Scientist: The target is the quinol monooxygenase YgiN from Bacteroidota.

Target sequence: MQSTNNISLTAEIKILPGFEKEVLASAEMVWIATRKEIGCEAFLFNMKKEEPHVIVFFEVFKSQADFDAHVGFDHTVTFINFLKGKVVGDGPSLTFLNQYKD

Starting minibinder: MSEREREKLRELEEIKERREDMIEVLIDAEEVFERAVRKGIVTSEESKRELNELLDAMVREIERLDEREEEVRRRQ

Folding the sequences together gives this model.
Amino acid sequence: MQSTNNISLTAEIKILPGFEKEVLASAEMVWIATRKEIGCEAFLFNMKKEEPHVIVFFEVFKSQADFDAHVGFDHTVTFINFLKGKVVGDGPSLTFLNQYKD
Amino acid sequence: MSEREREKLRELEEIKERREDMIEVLIDAEEVFERAVRKGIVTSEESKRELNELLDAMVREIERLDEREEEVRRRQ
């Protein structure tokens, strides 16, 4: 049994036509900042193979408090605001995960 | 040195390390922005302003570390 305080999730960002390159630039900037957060254990920047305009961030934070801190950092808030009008749903679609254990 | 003084010094060292990290973040993010402008990826003044807001956010985060350092140094 593995019981951790880790918060594991994916963030899906489906970029609208015409905004691909600027959203990818902003996503790279937030990725640079997020991976340096003390509470961030993983922040992997991927594109879907069959939907290449869909960003998928795989994210792991050390605790709920660290995830809450991530959500409140200026770089996160500013990035989310940047997405408005440029992506489906004006922001990321989050799916929270439990890490599988034996 | 007292336990309280040791904790204060540890906290100040953590702030220093985070500040160094955030400066590297800012430098790297500025290069992403400059590359996007140079390559014509981002051309409108509105889009440039919006990306600059992300750089400004990183600057504010560094400024908050400076504020936190002052608070820690004033603590008895």

Colleague: All structures and binding outcomes here are computed, and none has been tested by experiment.

Scientist: The first candidate is V25F+A57R. Val25, in the binder's first helix, rests against target Ile32, Ala33 and Lys36, while Ala57, in its second, touches target Asp74. What happens?

Colleague: It is predicted to bind far more weakly than the starting design, and no reliable pose emerges. Both side chains grow considerably, so crowding is plausible, but either could be responsible.

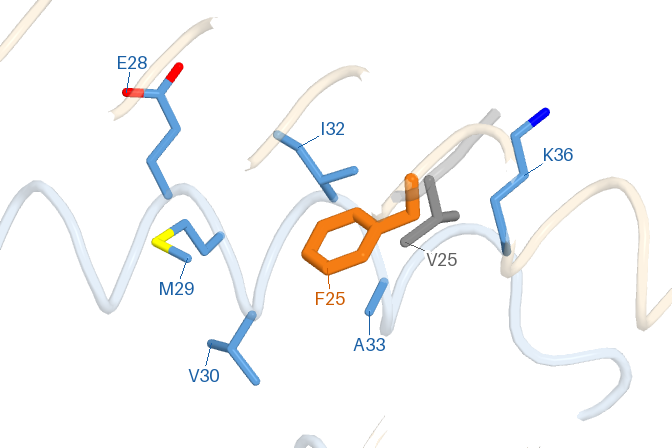
V25F laid onto the starting pose near target Ile32, Ala33 and Lys36, with the old side chain gray, the new one orange and target residues blue. Here and below, any dashes link polar atoms that lie close in one sampled model; the discussion ignores those that don't recur across predictions.

Scientist: What about A29S+E53Q+E61D? Binder Ala29 touches target Met29, Glu53 grazes target Thr78, and Glu61 hydrogen-bonds to target His75 and the backbone of Asp74 and His75.

Colleague: The combination is computed to be strongly unfavorable. Ser29 and Gln53 keep the old contacts. Asp61 still bonds to target His75, but loses the backbone bonds and sits near Asp74's negative charge. That may matter, though it isn't tested alone.

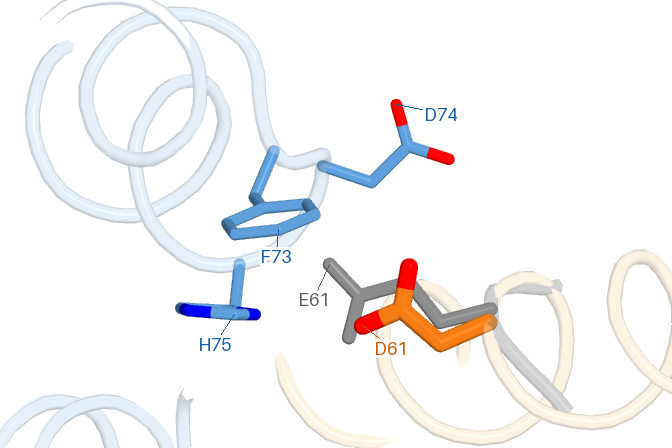
E61D beside target Phe73, Asp74 and His75.

Scientist: Next is A36F+R60F+E61L. Binder Ala36 brushes target Ala25, Arg60 forms a salt bridge with target Asp74, and Glu61 has those hydrogen bonds.

Colleague: Predicted binding is much worse, with no trustworthy placement. Phenylalanine and leucine side chains can supply neither salt bridges nor hydrogen bonds, so they probably leave this polar part of the target without partners.

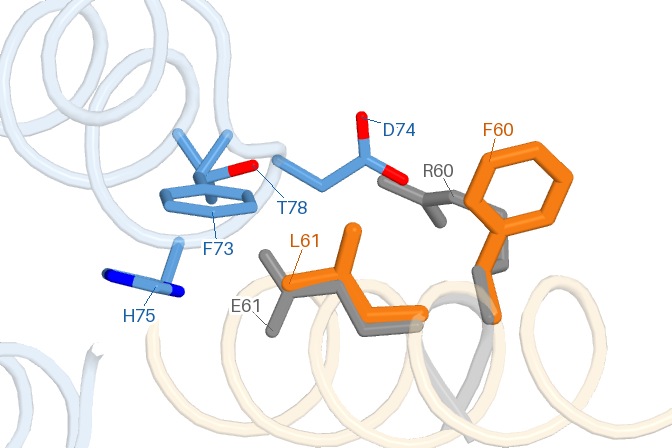
E61L and R60F laid onto the starting pose near target Phe73, Asp74, His75 and Thr78.

Scientist: And R35Q+A57Q? The binder's Arg35 pairs with the target's Glu28, and Ala57 lies against target Asp74.

Colleague: This pair is predicted to bind far worse, and its position on the target is uncertain. Glutamine removes the charge at 35 and adds bulk at 57; I can't separate those effects.

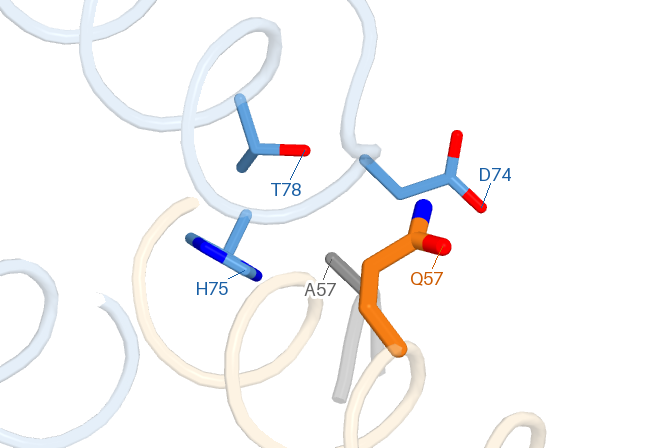
A57Q near target Asp74, His75 and Thr78.

Scientist: How does V25I+I41T+R60H fare? Binder Val25 sits on target Ile32, Ala33 and Lys36, Ile41 in the loop touches target Lys21, and Arg60 pairs with target Asp74.

Colleague: It is computed to be highly unfavorable. Ile25 and Thr41 retain their partners, but His60 hardly reaches target Asp74. Histidine is shorter than arginine and usually neutral, making the lost salt bridge a reasonable suspect.

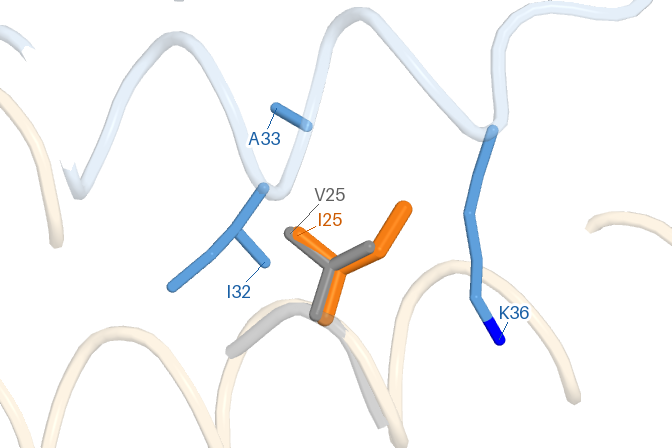
V25I with target Ile32, Ala33 and Lys36.

Scientist: Consider V25L+E50Y+E61N. Besides Val25's packing and Glu61's hydrogen bonds, this changes binder Glu50, which lies on target Phe82 and pairs with Lys86, close to the like-charged Glu22.

Colleague: The candidate is predicted to bind much more weakly, without a dependable pose. It removes acidic groups with polar partners and reshapes a hydrophobic contact, so several explanations remain open.

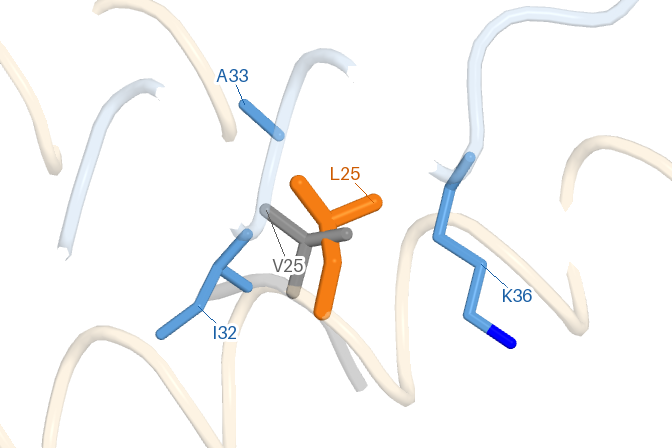
V25L near target Ile32, Ala33 and Lys36.

Scientist: What does R35K+L54S do? Binder Arg35 has its salt bridge to target Glu28, and Leu54 nestles among target Ser26, Met29, His75 and Thr78.

Colleague: It is predicted to bind worse. Lys35 stays positive yet finds no stable partner, and Ser54 touches only target Met29. Serine likely leaves empty much of the space that leucine fills, although the missing salt bridge could also contribute.

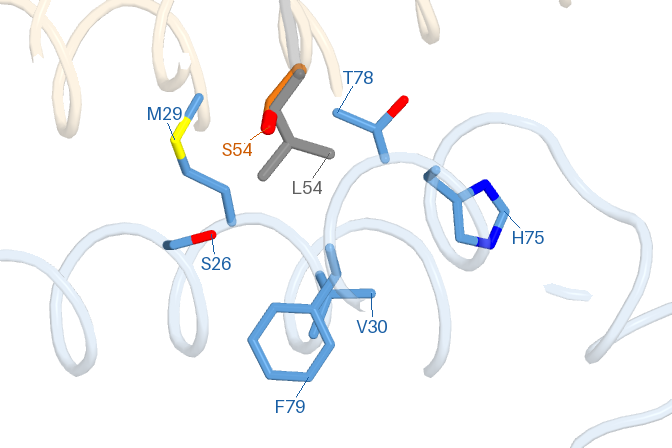
L54S among target Ser26, Met29, His75, Thr78 and Phe79.

Scientist: Then E24S+E50K+A57V. Binder Glu24 and Glu50 pair with target Lys36 and Lys86, respectively, and Ala57 touches target Asp74.

Colleague: Binding is predicted to be far weaker. Ser24 loses contact, and Lys50 remains on target Phe82 but puts positive charge beside Lys86. Val57 adds contact with target His75, while binder Arg60 loses its salt bridge, and Ala29 and Met58 leave target Met29. Poorer charge matching probably contributes.

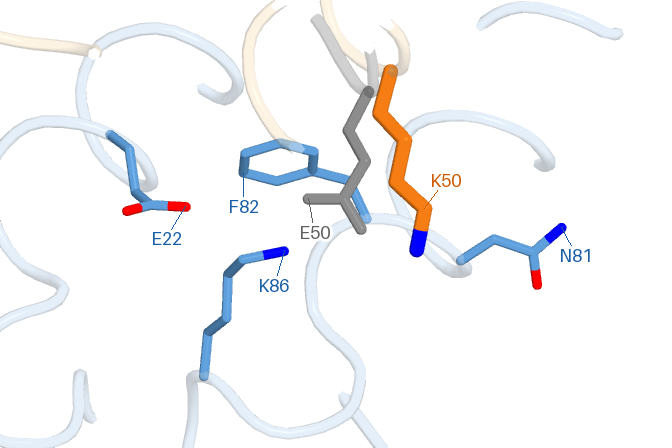
E50K near target Glu22, Phe82 and Lys86.

Scientist: What about D21W+V25Y+E50Y? Binder Asp21 touches target Lys36, Val25 covers target Ile32, Ala33 and Lys36, and Glu50 meets target Phe82 and Lys86.

Colleague: These are computed to be very unfavorable together, and no convincing complex forms. Large rings a helical turn apart could crowd the target's helix, and tyrosine at 50 cannot keep the salt bridge.

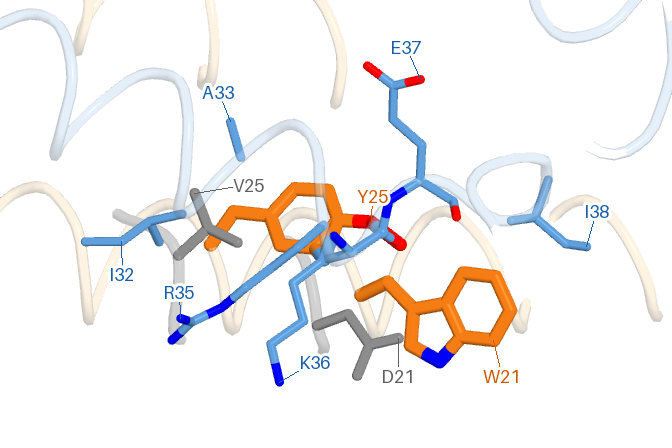
V25Y and D21W near target Ile32, Ala33, Lys36 and Ile38.

Scientist: Now L55I+E61D. Binder Leu55 touches target Met29, and Glu61 bonds to the target's Asp74 and His75.

Colleague: The prediction is much worse binding. Ile55 still meets target Met29, though binder Ala29 no longer does. Asp61 again keeps its bond to target His75 but misses the backbone. Either disturbance might explain the loss.

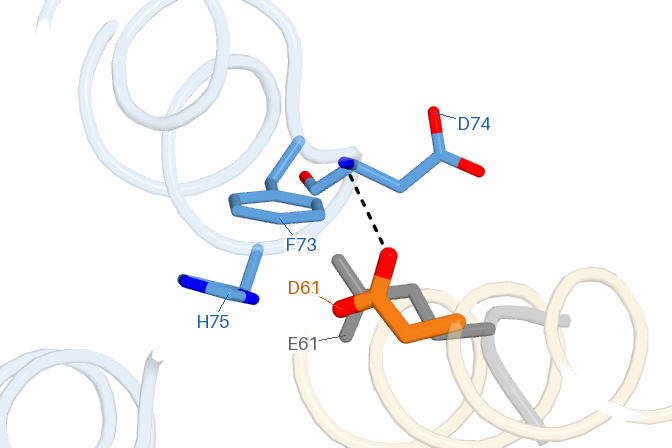
E61D with target Phe73, Asp74 and His75.

Scientist: And V32E+E50P+L55M? Binder Val32 lies against target Glu28 and Met29, Glu50 meets target Phe82 and Lys86, and Leu55 also touches target Met29.

Colleague: This one is predicted to bind far more weakly. Glu32 touches target Ile32 but brings negative charge beside target Glu28. Pro50 loses the salt bridge and may distort its helix, while Met55 has no lasting contact. Binder Phe33 and Leu51 reach target Met29, but contacts with target Glu22 disappear, suggesting a shifted fit.

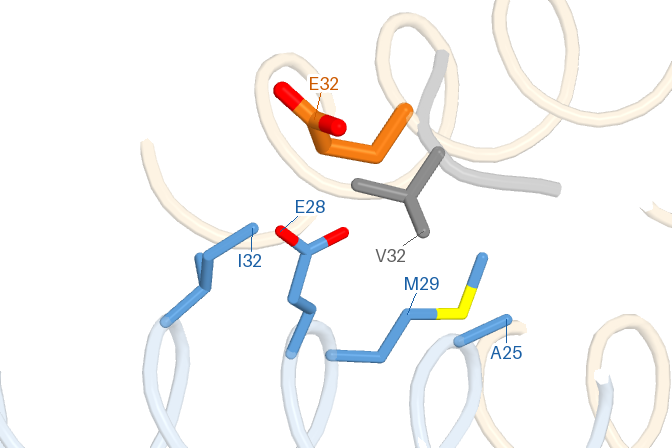
V32E near target Ala25, Glu28, Met29 and Ile32.

Scientist: What of A29N+R64Y? Binder Ala29 touches target Met29, and Arg64 forms a salt bridge with target Asp74.

Colleague: It is predicted to bind more tightly and becomes the best design so far. Asn29 hydrogen-bonds to the backbone of target Met29 and lies against Met29 and Ile32. Binder Leu51 also reaches target Met29, while Leu54 leaves target His75. Tyr64 has no steady partner, so the old salt bridge seems dispensable. Asparagine's amide, reaching farther than alanine or serine, is the likelier source of the gain, but isn't isolated.

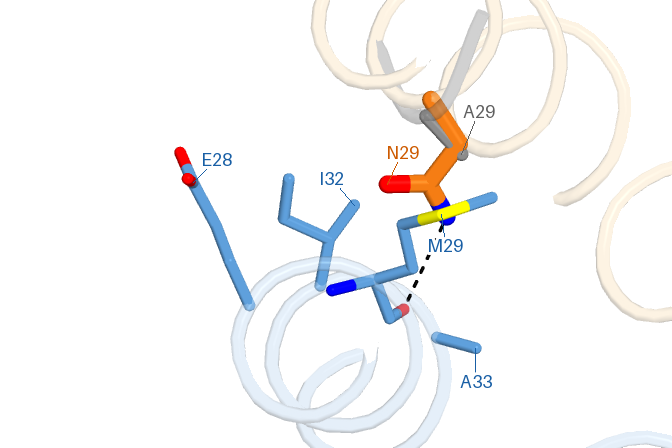
A29N beside target Glu28, Met29, Ile32 and Ala33.

Scientist: On that design, how about S47Q+M58F+E61D? Binder Ser47 now only grazes target Glu22, Met58 touches target Met29, and Glu61 keeps its hydrogen bonds, close to target Asp74's charge.

Colleague: It is predicted to bind far worse than the best design so far. Gln47 hydrogen-bonds to target Glu22, Phe58 spreads across target Met29, Ala33 and His75, and Asp61 lacks the backbone bonds. The ring might hold the helix away from that backbone, but this is only an inference.

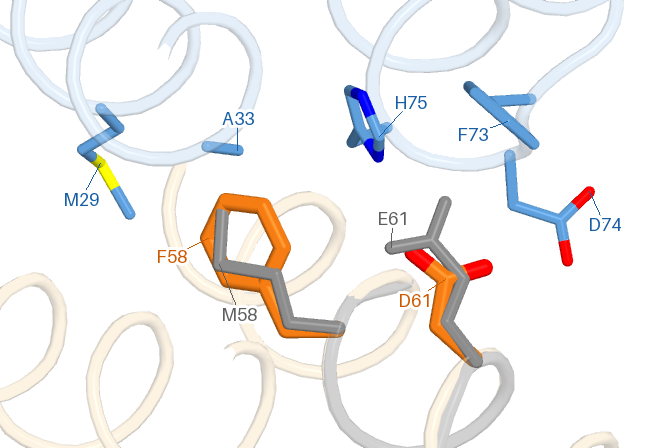
E61D and M58F near target Met29, Ala33, Phe73, Asp74 and His75.

Scientist: What happens with E50D+L54I? Binder Glu50 meets target Phe82 and Lys86, and Leu54 currently touches target Ser26, Met29, Thr78 and Phe79.

Colleague: Though chemically conservative, the pair is computed to be strongly unfavorable. Asp50 preserves the packing and salt bridge. Ile54 loses target Thr78 and Phe79, and binder Leu51 and Met58 slip off target Met29. Isoleucine branches nearer the backbone, so it probably fills this space less well than leucine.

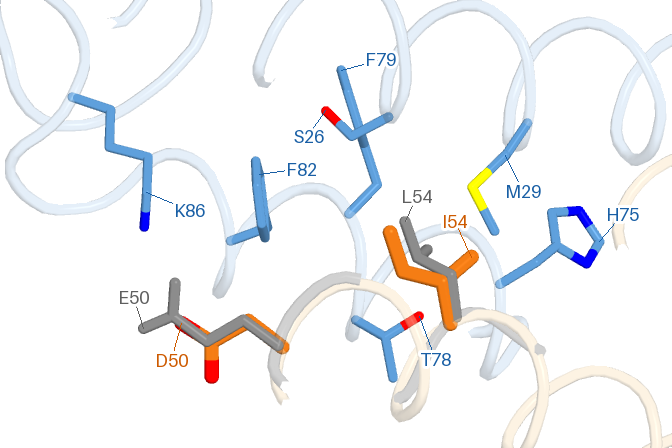
L54I and E50D near target Ser26, Met29, Thr78, Phe79, Phe82 and Lys86.

Scientist: Next, A36L+L55I+E61S. Binder Ala36 skims target Ala25, Leu55 touches target Met29, and Glu61 bonds to target Asp74 and His75.

Colleague: Much weaker binding is predicted, and the pose is unreliable. Serine may be too short for those hydrogen bonds, and leucine too bulky at 36, but the cause is unresolved.

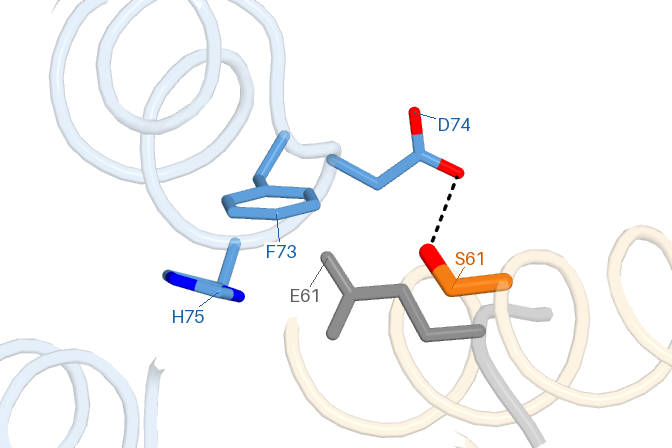
E61S near target Phe73, Asp74 and His75.

Scientist: And A57F+E61Q? Binder Ala57 rests on target Asp74, next to Glu61's hydrogen-bonding site.

Colleague: That is predicted to bind worse. Phe57 still touches target Asp74, but Gln61 makes no persistent contact, and binder Leu54 trades target Ser26 and Phe79 for His75. Glutamine matches glutamate in length, so either the charge matters or the nearby ring displaces it.

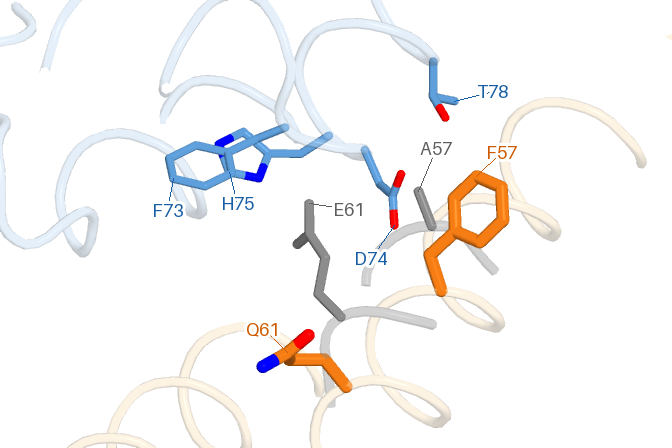
E61Q and A57F near target Phe73, Asp74, His75 and Thr78.

Scientist: What about R18Q+D21R+S47Q? Binder Arg18 brushes target Ile38, Asp21 now has a salt bridge to target Lys36, and Ser47 grazes target Glu22.

Colleague: The set is computed to be favorable and is carried forward as the best design so far. Gln18 has no stable contact. Arg21 lies along target Lys36 and hydrogen-bonds to its backbone, while Gln47 bonds to target Glu22. The longer side chains at 21 and 47 plausibly help by reaching these acceptors. S47Q also appears in an earlier unfavorable candidate, so it guarantees nothing alone.

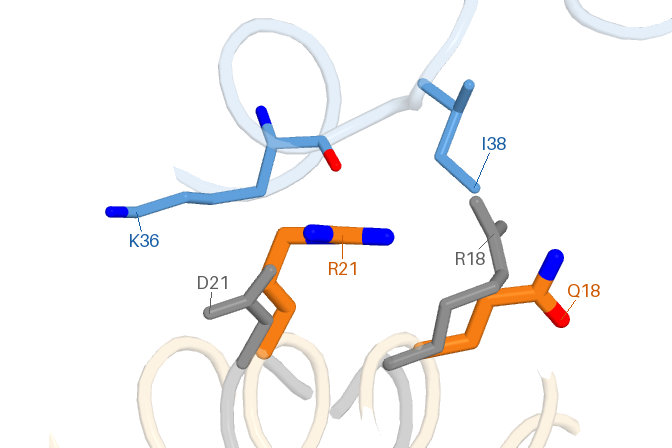
D21R and R18Q beside target Lys36 and Ile38.

Scientist: From there, what does E14Y+D28E+E61D do? Binder Glu14 has no steady partner, Asp28 touches target Ile32, and Glu61 bonds to target Asp74 and His75.

Colleague: It is predicted to bind better, so all three substitutions stay. Tyr14 rests on target Ile38. The binder's longer Glu28 keeps target Ile32 and forms a salt bridge with target Arg35, while the binder's own Arg35 loses target Glu28. Binder Glu17 reaches target Ile38, and Gln18 bonds to the backbone of target Lys36 and Ile38.

This time Asp61 retains the backbone bonds and the bond to target His75, and touches Phe73 too. Aspartate's fit therefore seems to depend on the surrounding design, and no single substitution can take the credit.

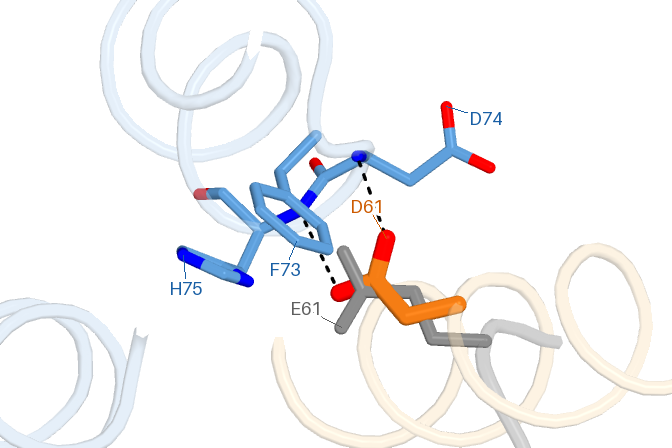
E61D alongside target Phe73, Asp74 and His75.

Scientist: Which design is best overall?

Colleague: That one, combining E14Y+R18Q+D21R+D28E+A29N+S47Q+E61D+R64Y. It is predicted to bind far better than the start, with a confidently modelled interface.

Final sequence: MSEREREKLRELEYIKEQRERMIEVLIENEEVFERAVRKGIVTSEEQKRELNELLDAMVRDIEYLDEREEEVRRRQ

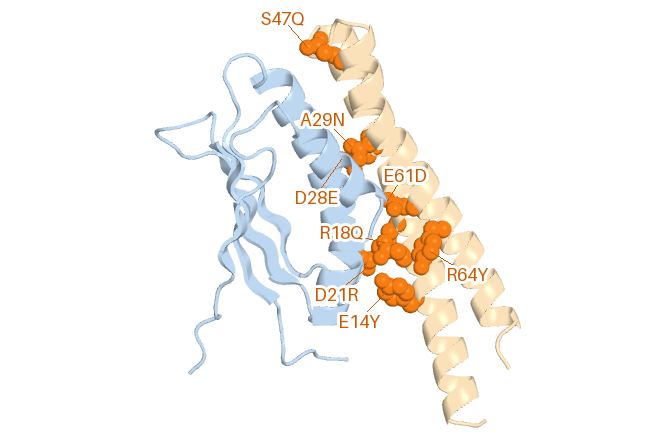
The final complex, with the target pale blue, the binder pale orange and side chains that differ from the start as orange spheres.

Scientist: So what does this target want from a binder?

Colleague: The predictions favor a closely fitted hydrophobic center. Binder Val32, Leu51, Leu54, Leu55 and Met58 surround target Met29, with Leu54 extending to Thr78 and Phe79. Val25 covers target Ile32 and Ala33, and Ala57 stays small beside target Asp74.

They also favor side chains that hydrogen-bond to the target's backbone: Asn29 to Met29, Gln18 and Arg21 around Lys36, and an acidic residue at 61 to Asp74 and His75. Around these, binder Glu24, Glu28, Glu50 and Arg60 complement target Lys36, Arg35, Lys86 and Asp74, respectively. Gln47 bonds to target Glu22, and Tyr14 covers target Ile38.

Because substitutions always come in groups, the cautions are tentative. On the binder, the predictions favor avoiding extra bulk at 25, 36, 57 and 58, a smaller or differently branched residue at 54, negative charge at 32, and loss of the charges at 50, 60 and 61.